Target: SRPBCC domain-containing protein from Rugamonas, possibly one domain of it: MDTTITTAVVITAPIDAVWRAFTTAGEIKRWSTVSDDARTTECTVDLREGGHFHLRRETQDGSGSNVEGTFTLVVPQNRLELSYGGRTASAQFDPWAENVTVTVVFNAESEETIPDEQQLALTIMQNFAGYVQGGM
Starting minibinder, the first incumbent: FEEELNAFQKEIRSEVDYFMEEGVSDEDILEFVSESNLDFVEDFIEESRERGLNEAELDRVLVVLQALFEQTEKVLEQRRRRQ

In silico complex, binder last:
């Protein structure tokens, strides 16, 4: 059963701005918070191969979950790979002219959660694109 | 298939850059990208018949190629603003 979800957004911004926003803990907290019911309240990033990362996500009722793991590949301004909770994820950065396509691939928790996780991932990445473009 | 998808994207970007340098119209460039994307998808599906179609891989191809088309639209728009 392949539970892989793929999301891509095209962002009109320089690659260095896209990379920094995607990889800086303070910025991640801001753009990955997309509503009162989908907030990132804690984020730490040790951006290197073997480095640890941690995110805490909370719903409006105060319940939450933690995602933590390790960067398994870090190629600046090009590609990230991550391992967390027995799953993997990647982000690919493809600049062309004055825009960057960011493609995120990750495994859903289950086949049943794919539609919800795909919609949330798209919402987060669209918010990311707006954040980066608005901060230029 | 990931390597093939990445190589395809790079080739398309290179050919679009060339067409822009040669003065090919935006409409013809977008048609080229759309038809090239379709050819890739058709080849991917045909190849998958031998090993079984993986729906997540097909979805990834479709998402990535749609993004390539959108990226091309932005590149062409940016060229028009500079000219």
């Amino acid at each position: 059963m392949d539970t892989t979800i793929t999301t891509a957004v095209v962002i009109t911004a320089p690659i260095d701005a896209v990379w920094r926003a995607f990889t800086t803990a303070g910025e991640i907290k801001r753009w990955s918070t997309v509503s009162d019911d989908a907030r990132t309240t804690e984020c730490t990033v040790d951006l290197r191969e073997g480095g640890h990362f941690h995110l805490r996500r909370e719903t409006q009722d105060g319940s939450g979950s933690n995602v933590e793991g390790t960067f398994t590949l870090v190629v600046p301004q090009n590609r990230l790979e991550l391992s967390y909770g027995g799953r993997t994820a990647s982000a690919q950065f493809d600049p062309w002219a004055e825009n960057v396509t960011v493609t995120v691939v990750f495994n859903a928790e289950s086949e049943e959660t794919i539609p919800d996780e795909q919609q949330l991932a798209l919402t987060i990445m669209q918010n990311f694109a707006g954040y980066v473009q608005g901060g230029m | 298939f990931e390597e093939e998808l990445n190589a395809f994207q790079k080739e398309i970007r290179s050919e679009v850059d060339y067409f822009m340098e040669e003065g090919v119209s935006d409409e013809d460039i977008l048609e080229f990208v759309s038809e090239s994307n379709l050819d890739f998808v058709e080849d991917f599906i045909e190849e998958s018949r031998e090993r079984g179609l993986n729906e997540a891989e097909l979805d990834r191809v479709l998402v990535v190629l749609q993004a390539l088309f959108e990226q091309t639209e932005k590149v062409l728009e940016q060229r028009r603003r500079r000219q």
The structures and the binding effects described here all come from computation; none has been measured.

What happens when Ala67 to Tyr puts a large aromatic ring in the middle of the binder's helix 3?

Prediction: the mutation is strongly deleterious, and the incumbent stays. Ala67 makes only slight contact with the target's Ala8, Val10 and Thr101. Tyr67 sits against Ala8 and hydrogen-bonds to its backbone, but contacts nearby disappear: binder Asn54 loses its hydrogen bond to target Asp2, Val63 its contact with Thr7, and Gln71 its hydrogen bond to the backbone of Asp94. A likely reason is that the ring is too bulky for this spot.

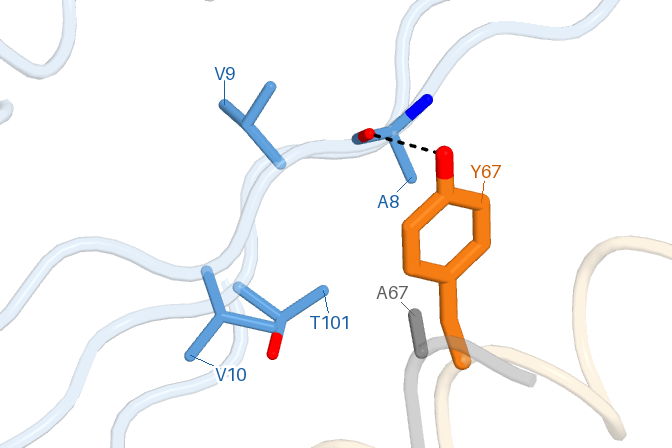
Ala67 to Tyr, with the old side chain in gray, the new one in orange and target residues Ala8, Val9, Val10 and Thr101 in blue. Throughout, dashed lines are the polar contacts of just the one model drawn; a bond that most other predictions lack is treated as absent in the text.

How does the design fare with two aromatic mutations together, Arg13 to Trp in helix 1 and Thr72 to Tyr in helix 3?

Prediction: it is expected to bind much worse, so neither mutation is kept. In the incumbent, Arg13 lies against the target's Asp94 and Trp96, and Thr72 also touches Trp96. The model cannot place the double mutant reliably, so its new contacts can't be read. Arg13 to Trp removes a positive charge near acidic Asp94, which may contribute, but the two effects cannot be separated.

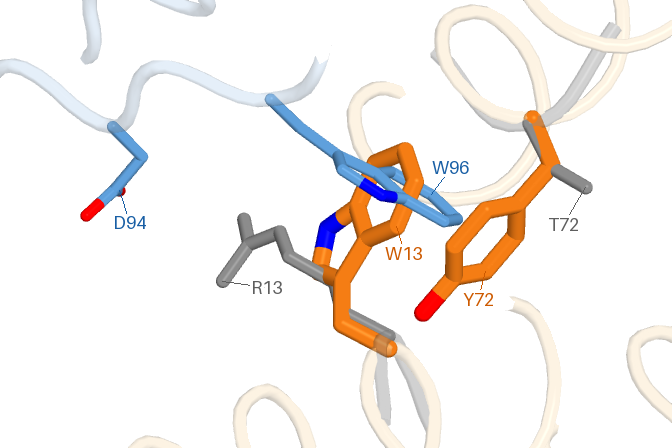
Arg13 to Trp and Thr72 to Tyr, laid onto the earlier design's pose, with target residues Asp94 and Trp96.

Helix 3 also carries Glu70, at the edge of the interface. What does Glu70 to Phe do?

Prediction: the design is modelled to bind worse, and the incumbent is unchanged. Glu70 has only a glancing contact with target Val10, and Phe70 has no more than that. Meanwhile the neighboring Gln71 loses its hydrogen bond to target Asn99. The likely problem is that a large nonpolar side chain arrives without gaining any real nonpolar contact.

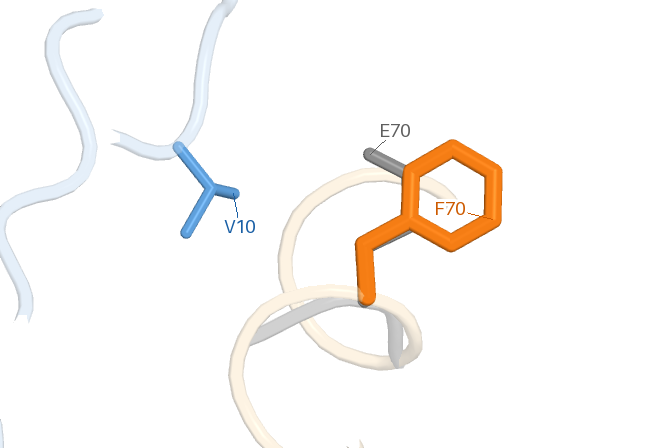
Glu70 to Phe beside target residue Val10.

Two acidic residues become small and neutral: Asp17 to Ser in helix 1 and Asp59 to Thr in helix 3. Does the design hold up?

Prediction: this pair is predicted to be deleterious and is dropped. Asp17 hydrogen-bonds to the target's Trp96, whereas Ser17 makes only faint contact with it. Asp59 grazes target Thr6 and Gln118, and Thr59 has no lasting contact. The lost hydrogen bond is the more visible change and may explain the result, though neither mutation is tested alone.

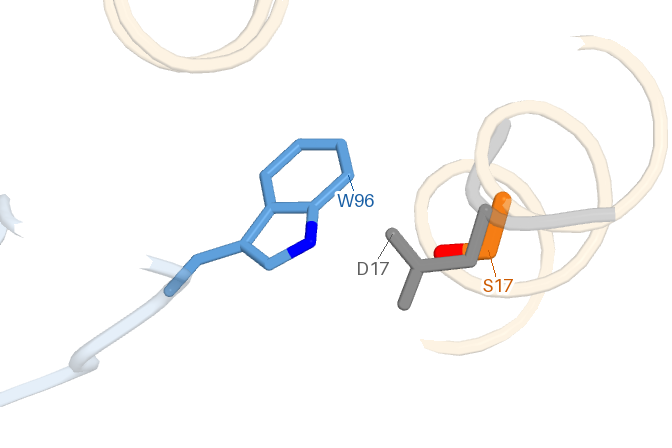
Asp17 to Ser beside target residue Trp96.

At the binder's first residue, in a loop, what is the effect of Phe1 to Pro?

Prediction: the mutation is predicted to be beneficial, and the design with Pro1 becomes the incumbent. Neither Phe1 nor Pro1 has a lasting contact with the target, so the contacts do not explain the gain.

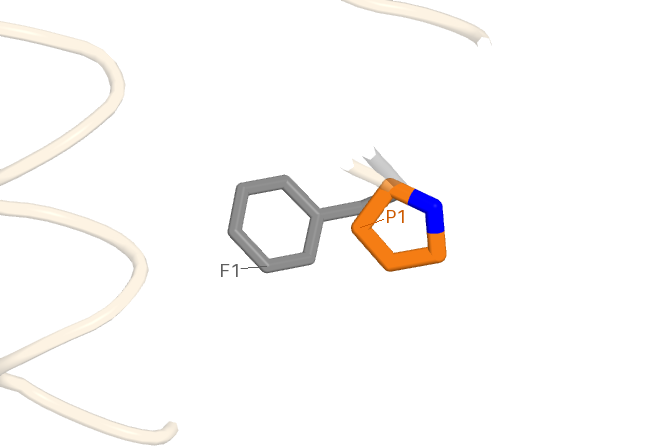
Phe1 to Pro at the start of the binder, with no target residue close enough to be drawn.

With Pro1 in place, Glu2 to Lys near the start of helix 1 is combined with Ala67 to Met in helix 3. What follows?

Prediction: the design is predicted to bind much worse, and both mutations are discarded. Glu2 forms a salt bridge with the target's Arg79, and Lys2 instead places a positive charge near that positive residue. Met67 gains contact with target Ala8, Val9, Val10 and Thr101, but Val63 loses Thr7 and Ala8, and Arg60 loses Val105. Charge repulsion and added bulk are both plausible causes, and this pair can't tell them apart.

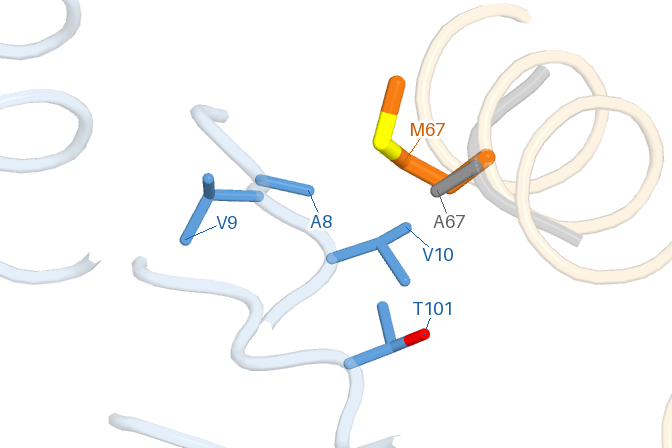
Ala67 to Met with target residues Ala8, Val9, Val10 and Thr101.

Lys10, in helix 1, points away from the target. Does Lys10 to Ala matter?

Prediction: the mutation is predicted to be neutral, and the incumbent keeps Lys10. Neither side chain has a lasting contact with the target, which fits the lack of any clear change.

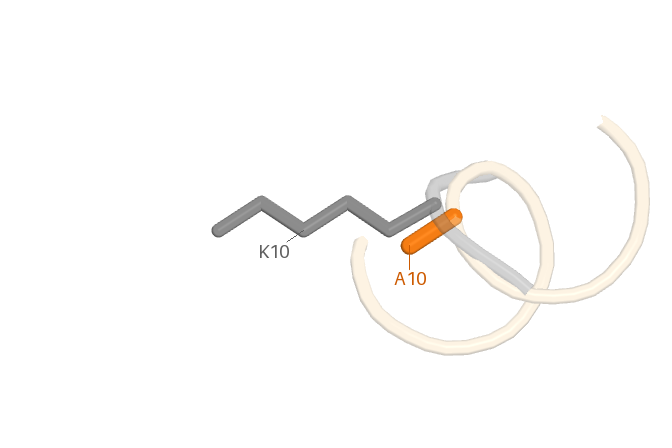
Lys10 to Ala in helix 1, with no target residue close enough to be drawn.

Two conservative mutations each lengthen a side chain: Asp17 to Glu in helix 1 and Val75 to Leu in helix 3. How does the pair score?

Prediction: despite the similar chemistry, it is predicted to bind worse, and the incumbent stays. Glu17 keeps the hydrogen bond to target Trp96. Leu75 still lies against Trp96 but gives up Val75's contact with Ala97. Elsewhere, Gln78 gains a hydrogen bond to Thr12, while Arg60 loses Val105. The extra length may fit poorly here, but which mutation costs more is unresolved.

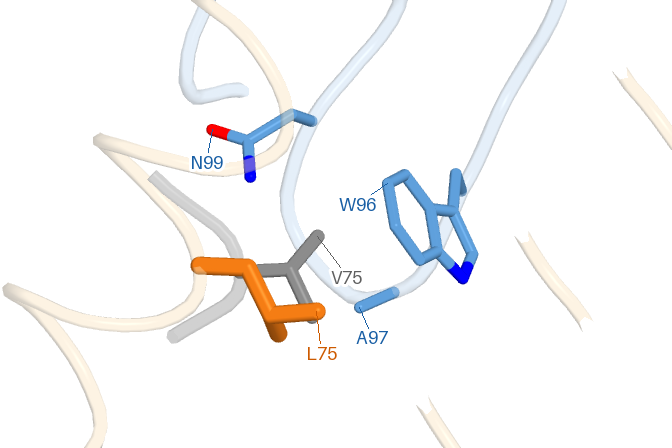
Val75 to Leu with target residues Trp96, Ala97 and Asn99.

What if a positive charge is added and another removed along helix 3, by Thr72 to Arg and Arg82 to Ala?

Prediction: the pair is predicted to be strongly deleterious, so the incumbent is retained. Thr72 rests against the target's Trp96, and Arg82 makes a salt bridge with Glu98. Ala82 has no charge with which to keep that salt bridge, which may be part of the loss. Since the model gives no trustworthy placement for the variant, the fate of Arg72 is unclear, and so is each mutation's share.

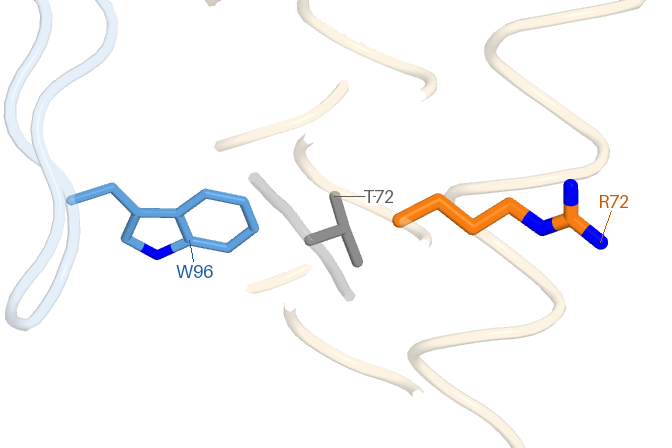
Thr72 to Arg, laid onto the earlier design's pose, with target residue Trp96.

Gln71, in helix 3, both touches and hydrogen-bonds to the target. What does the nonpolar Gln71 to Leu do?

Prediction: the mutation is computed to be neutral, and the incumbent keeps Gln71. Gln71 touches target Val10 and Trp96 and hydrogen-bonds to Thr101 and the backbone of Asp94. Leu71 loses the hydrogen bonds but keeps the two contacts and adds Asn99. Around it, Asp17 gains contact with Trp96, while Val63 loses Ala8 and Thr72 loses Trp96. Nonpolar contact probably makes up for the missing hydrogen bonds.

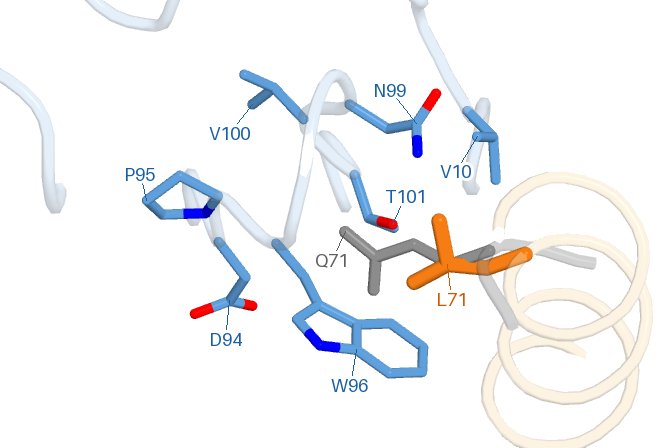
Gln71 to Leu with target residues including Val10, Asp94, Trp96, Asn99 and Thr101.

In helix 1, Arg13 to Met swaps a charged side chain for a flexible nonpolar one. Is that a fair exchange?

Prediction: no, the design is predicted to bind worse, and Arg13 remains. Both Arg13 and Met13 lie against the target's Trp96, so that contact does not separate them. The lost positive charge is a reasonable suspect, because acidic Asp94 is close by.

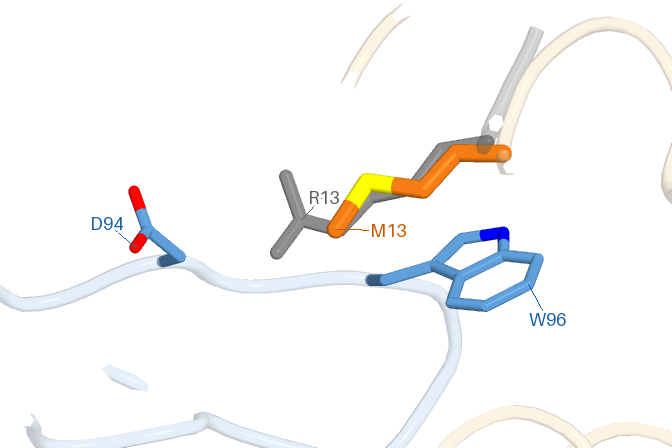
Arg13 to Met with target residues Asp94 and Trp96.

One positive charge appears in helix 1 and another leaves helix 3: Asn6 to Arg with Lys74 to Ala. What does the pair do?

Prediction: it is predicted to bind better, and the design carrying Pro1, Arg6 and Ala74 becomes the incumbent. Asn6 has no lasting target contact, whereas Arg6 lies against Gln92 and forms a salt bridge with Asp94. Lys74 touches Val10 and Asn99, and Ala74 keeps only Asn99. Arg60 also loses Val105. The new attraction between opposite charges may help, but the pair does not show which mutation deserves the credit.

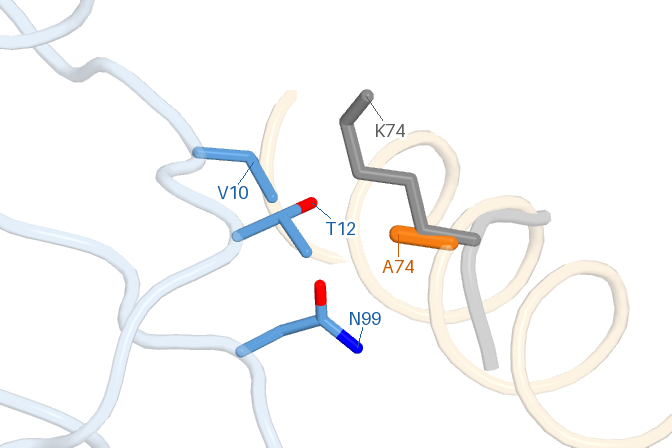
Lys74 to Ala with target residues Val10, Thr12 and Asn99.

Arg60, in helix 3, lies against the target's Thr6. What changes with Arg60 to Phe?

Prediction: little changes; the mutation is predicted to be neutral and is not carried forward. Phe60 keeps the contact with Thr6 and adds one with Val105. The extra nonpolar contact may simply offset whatever the charged side chain provides.

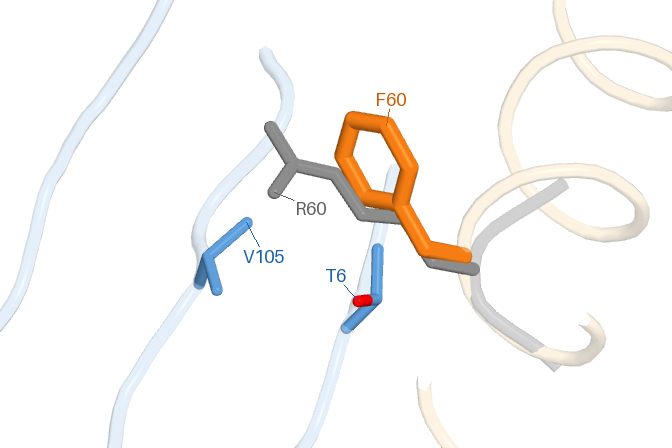
Arg60 to Phe with target residues Thr6 and Val105.

Now the incumbent's Arg6 returns to Asn in helix 1, while Arg60 to Tyr places a ring in helix 3. Where does this leave the design?

Prediction: it is predicted to bind about as well as the incumbent, which stays. Asn6 gives up the contact with target Gln92 and the salt bridge with Asp94. Tyr60 keeps Thr6 and adds Val105, and Glu2 gains a salt bridge with target Arg79. These gains may balance the losses. The result also leaves open how much Arg6 contributes.

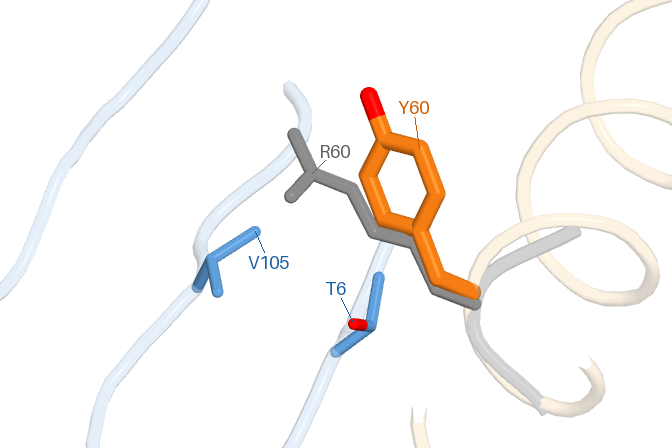
Arg60 to Tyr with target residues Thr6 and Val105.

Two small alanines in helix 3 grow at once: Ala67 to Lys and Ala74 to Ile. How is the design affected?

Prediction: the pair is predicted to be strongly deleterious and goes no further. Lys67 lies against target Ala8, and Ile74 trades Ala74's contact with Asn99 for one with Val10. Val63, however, loses both Thr7 and Ala8. Added bulk probably disturbs the fit of helix 3, but the mutations' separate costs are unknown.

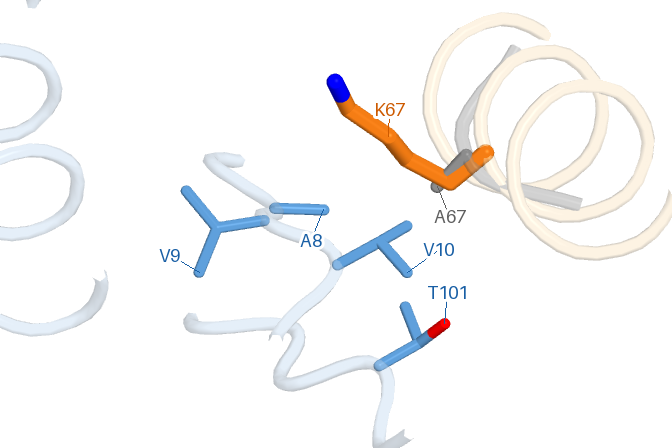
Ala67 to Lys with target residues Ala8, Val9, Val10 and Thr101.

What comes of Arg13 to Phe in helix 1, made together with Ala56 to Lys near the start of helix 3?

Prediction: the design is predicted to bind worse, and the incumbent keeps Arg13 and Ala56. Arg13 touches target Asp94 and Trp96 and forms a salt bridge with Asp94; Phe13 keeps only Trp96. Lys56 retains Ala56's contact with Asp2 and adds Thr4, while Val75 loses Ala97. The missing salt bridge is a plausible cause, although Lys56 may also play a part.

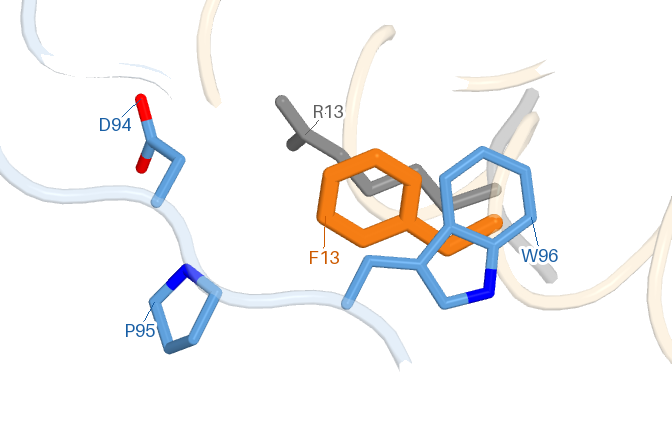
Arg13 to Phe with target residues Asp94, Pro95 and Trp96.

Asn54 to Phe, in the loop before helix 3, is paired with Ala74 to Arg farther along that helix. Does the pair help?

Prediction: it does not; the two mutations together are predicted to be deleterious, and neither is kept. Asn54 hydrogen-bonds to the target's Asp2, and Phe54 has no lasting contact. Arg74 replaces Ala74's contact with Asn99 by several others: it touches Val10 and hydrogen-bonds to that residue's backbone, to Thr12 and to Gln133. Those additions evidently do not rescue the design. Losing a polar partner for Asp2 may matter, but the pair leaves this unproven.

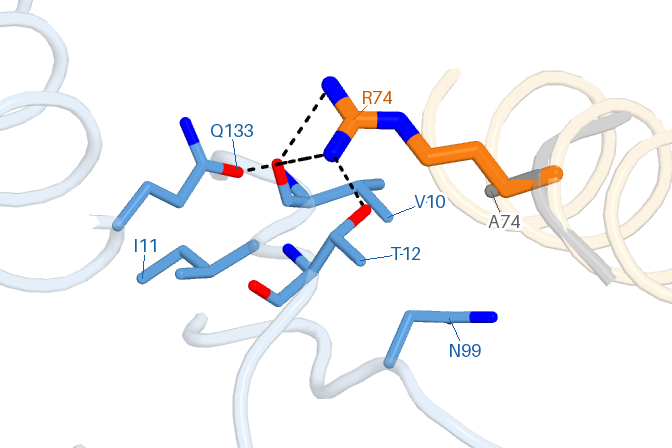
Ala74 to Arg with target residues Val10, Ile11, Thr12, Asn99 and Gln133.

Glu70 to Gly strips away the whole side chain at that helix 3 position. What is the consequence?

Prediction: the mutation is predicted to be neutral, and the incumbent retains Glu70. Both residues make only a slight contact with target Val10. The glutamate side chain therefore seems to add little here.

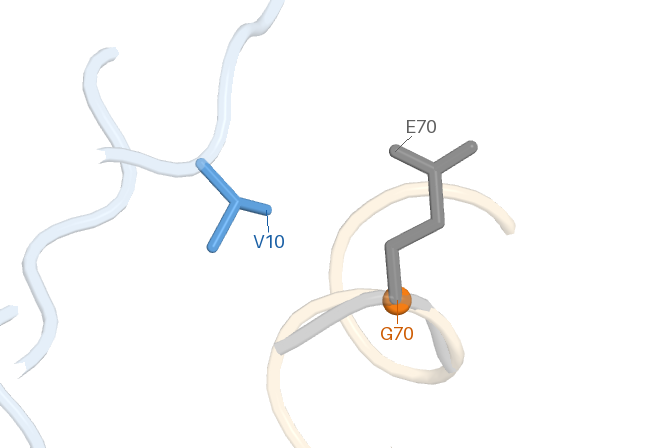
Glu70 to Gly beside target residue Val10.

Finally, what do Asp59 to Glu and Ala67 to Lys do together in helix 3?

Prediction: the design is predicted to bind worse, and the incumbent stands. Asp59 grazes target Thr6 and Gln118, while Glu59 reaches only Gln118, and faintly. Lys67 lies against Ala8 and Val10, and Gln71 gains a hydrogen bond to Asn99, yet Val63 loses Thr7 and Ala8. Bulk at position 67 may again be displacing good contacts, though the share due to Glu59 is unknown.

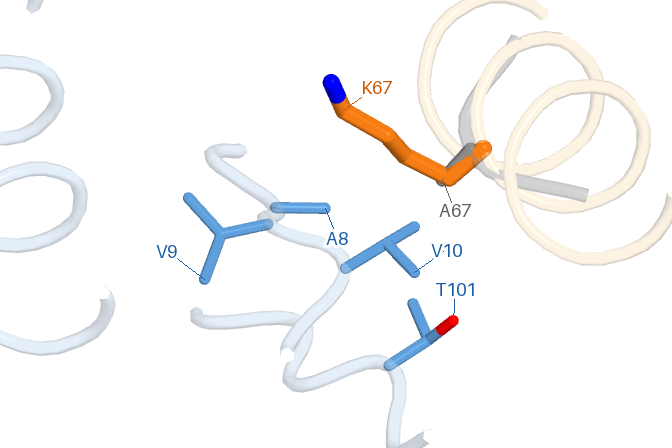
Ala67 to Lys with target residues Ala8, Val9, Val10 and Thr101.

Which design is the best overall? It is the one with Phe1 to Pro, Asn6 to Arg and Lys74 to Ala, and it is predicted to bind better than the starting design.

Final design: PEEELRAFQKEIRSEVDYFMEEGVSDEDILEFVSESNLDFVEDFIEESRERGLNEAELDRVLVVLQALFEQTEAVLEQRRRRQ

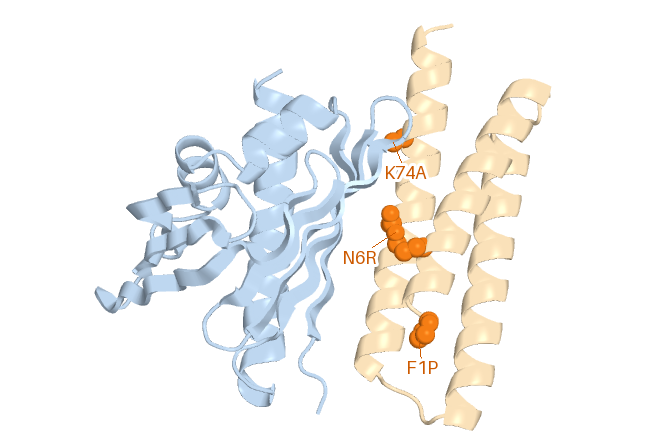
The whole final complex, with the target in pale blue, the binder in pale orange and the side chains that differ from the start as orange spheres.

What does this target want from a binder? The predictions favor two helices gathered around the target's Trp96. From helix 1, Val16 and Asp17 reach it; from helix 3, Gln71, Thr72 and Val75 do. Changes at 17, 72 and 75 appear only in pairs that fare worse, so keeping these residues is the cautious choice rather than a proven need.

Position 13 calls for a positive charge beside target Asp94. Met alone is predicted to be worse, and Trp and Phe do no better within their pairs. Arg6 offers a second positive charge near Asp94, but its own value remains unsettled.

Position 67 should stay small. Tyr alone is strongly deleterious, and every pair containing Met or Lys there also loses, even where the new side chain gains contacts. Val63 loses target contacts in each case, so it is worth protecting. Ala also looks suitable at 74, though its evidence comes entirely from pairs.

Some positions are more forgiving. Gln71 can become Leu, and Arg60 can become Phe, with little predicted change, so either polar or nonpolar side chains can serve there. Glu70 can shrink to Gly, but Phe is unfavorable. Near target Asp2, a polar Asn54 is a sensible choice, though its loss is tested only in a pair. The benefit of Pro1 has no explanation in the contacts and should not be read as a general rule.

The main things to avoid are bulk at 67, loss of positive charge at 13, and the assumption that more contacts mean better predicted binding.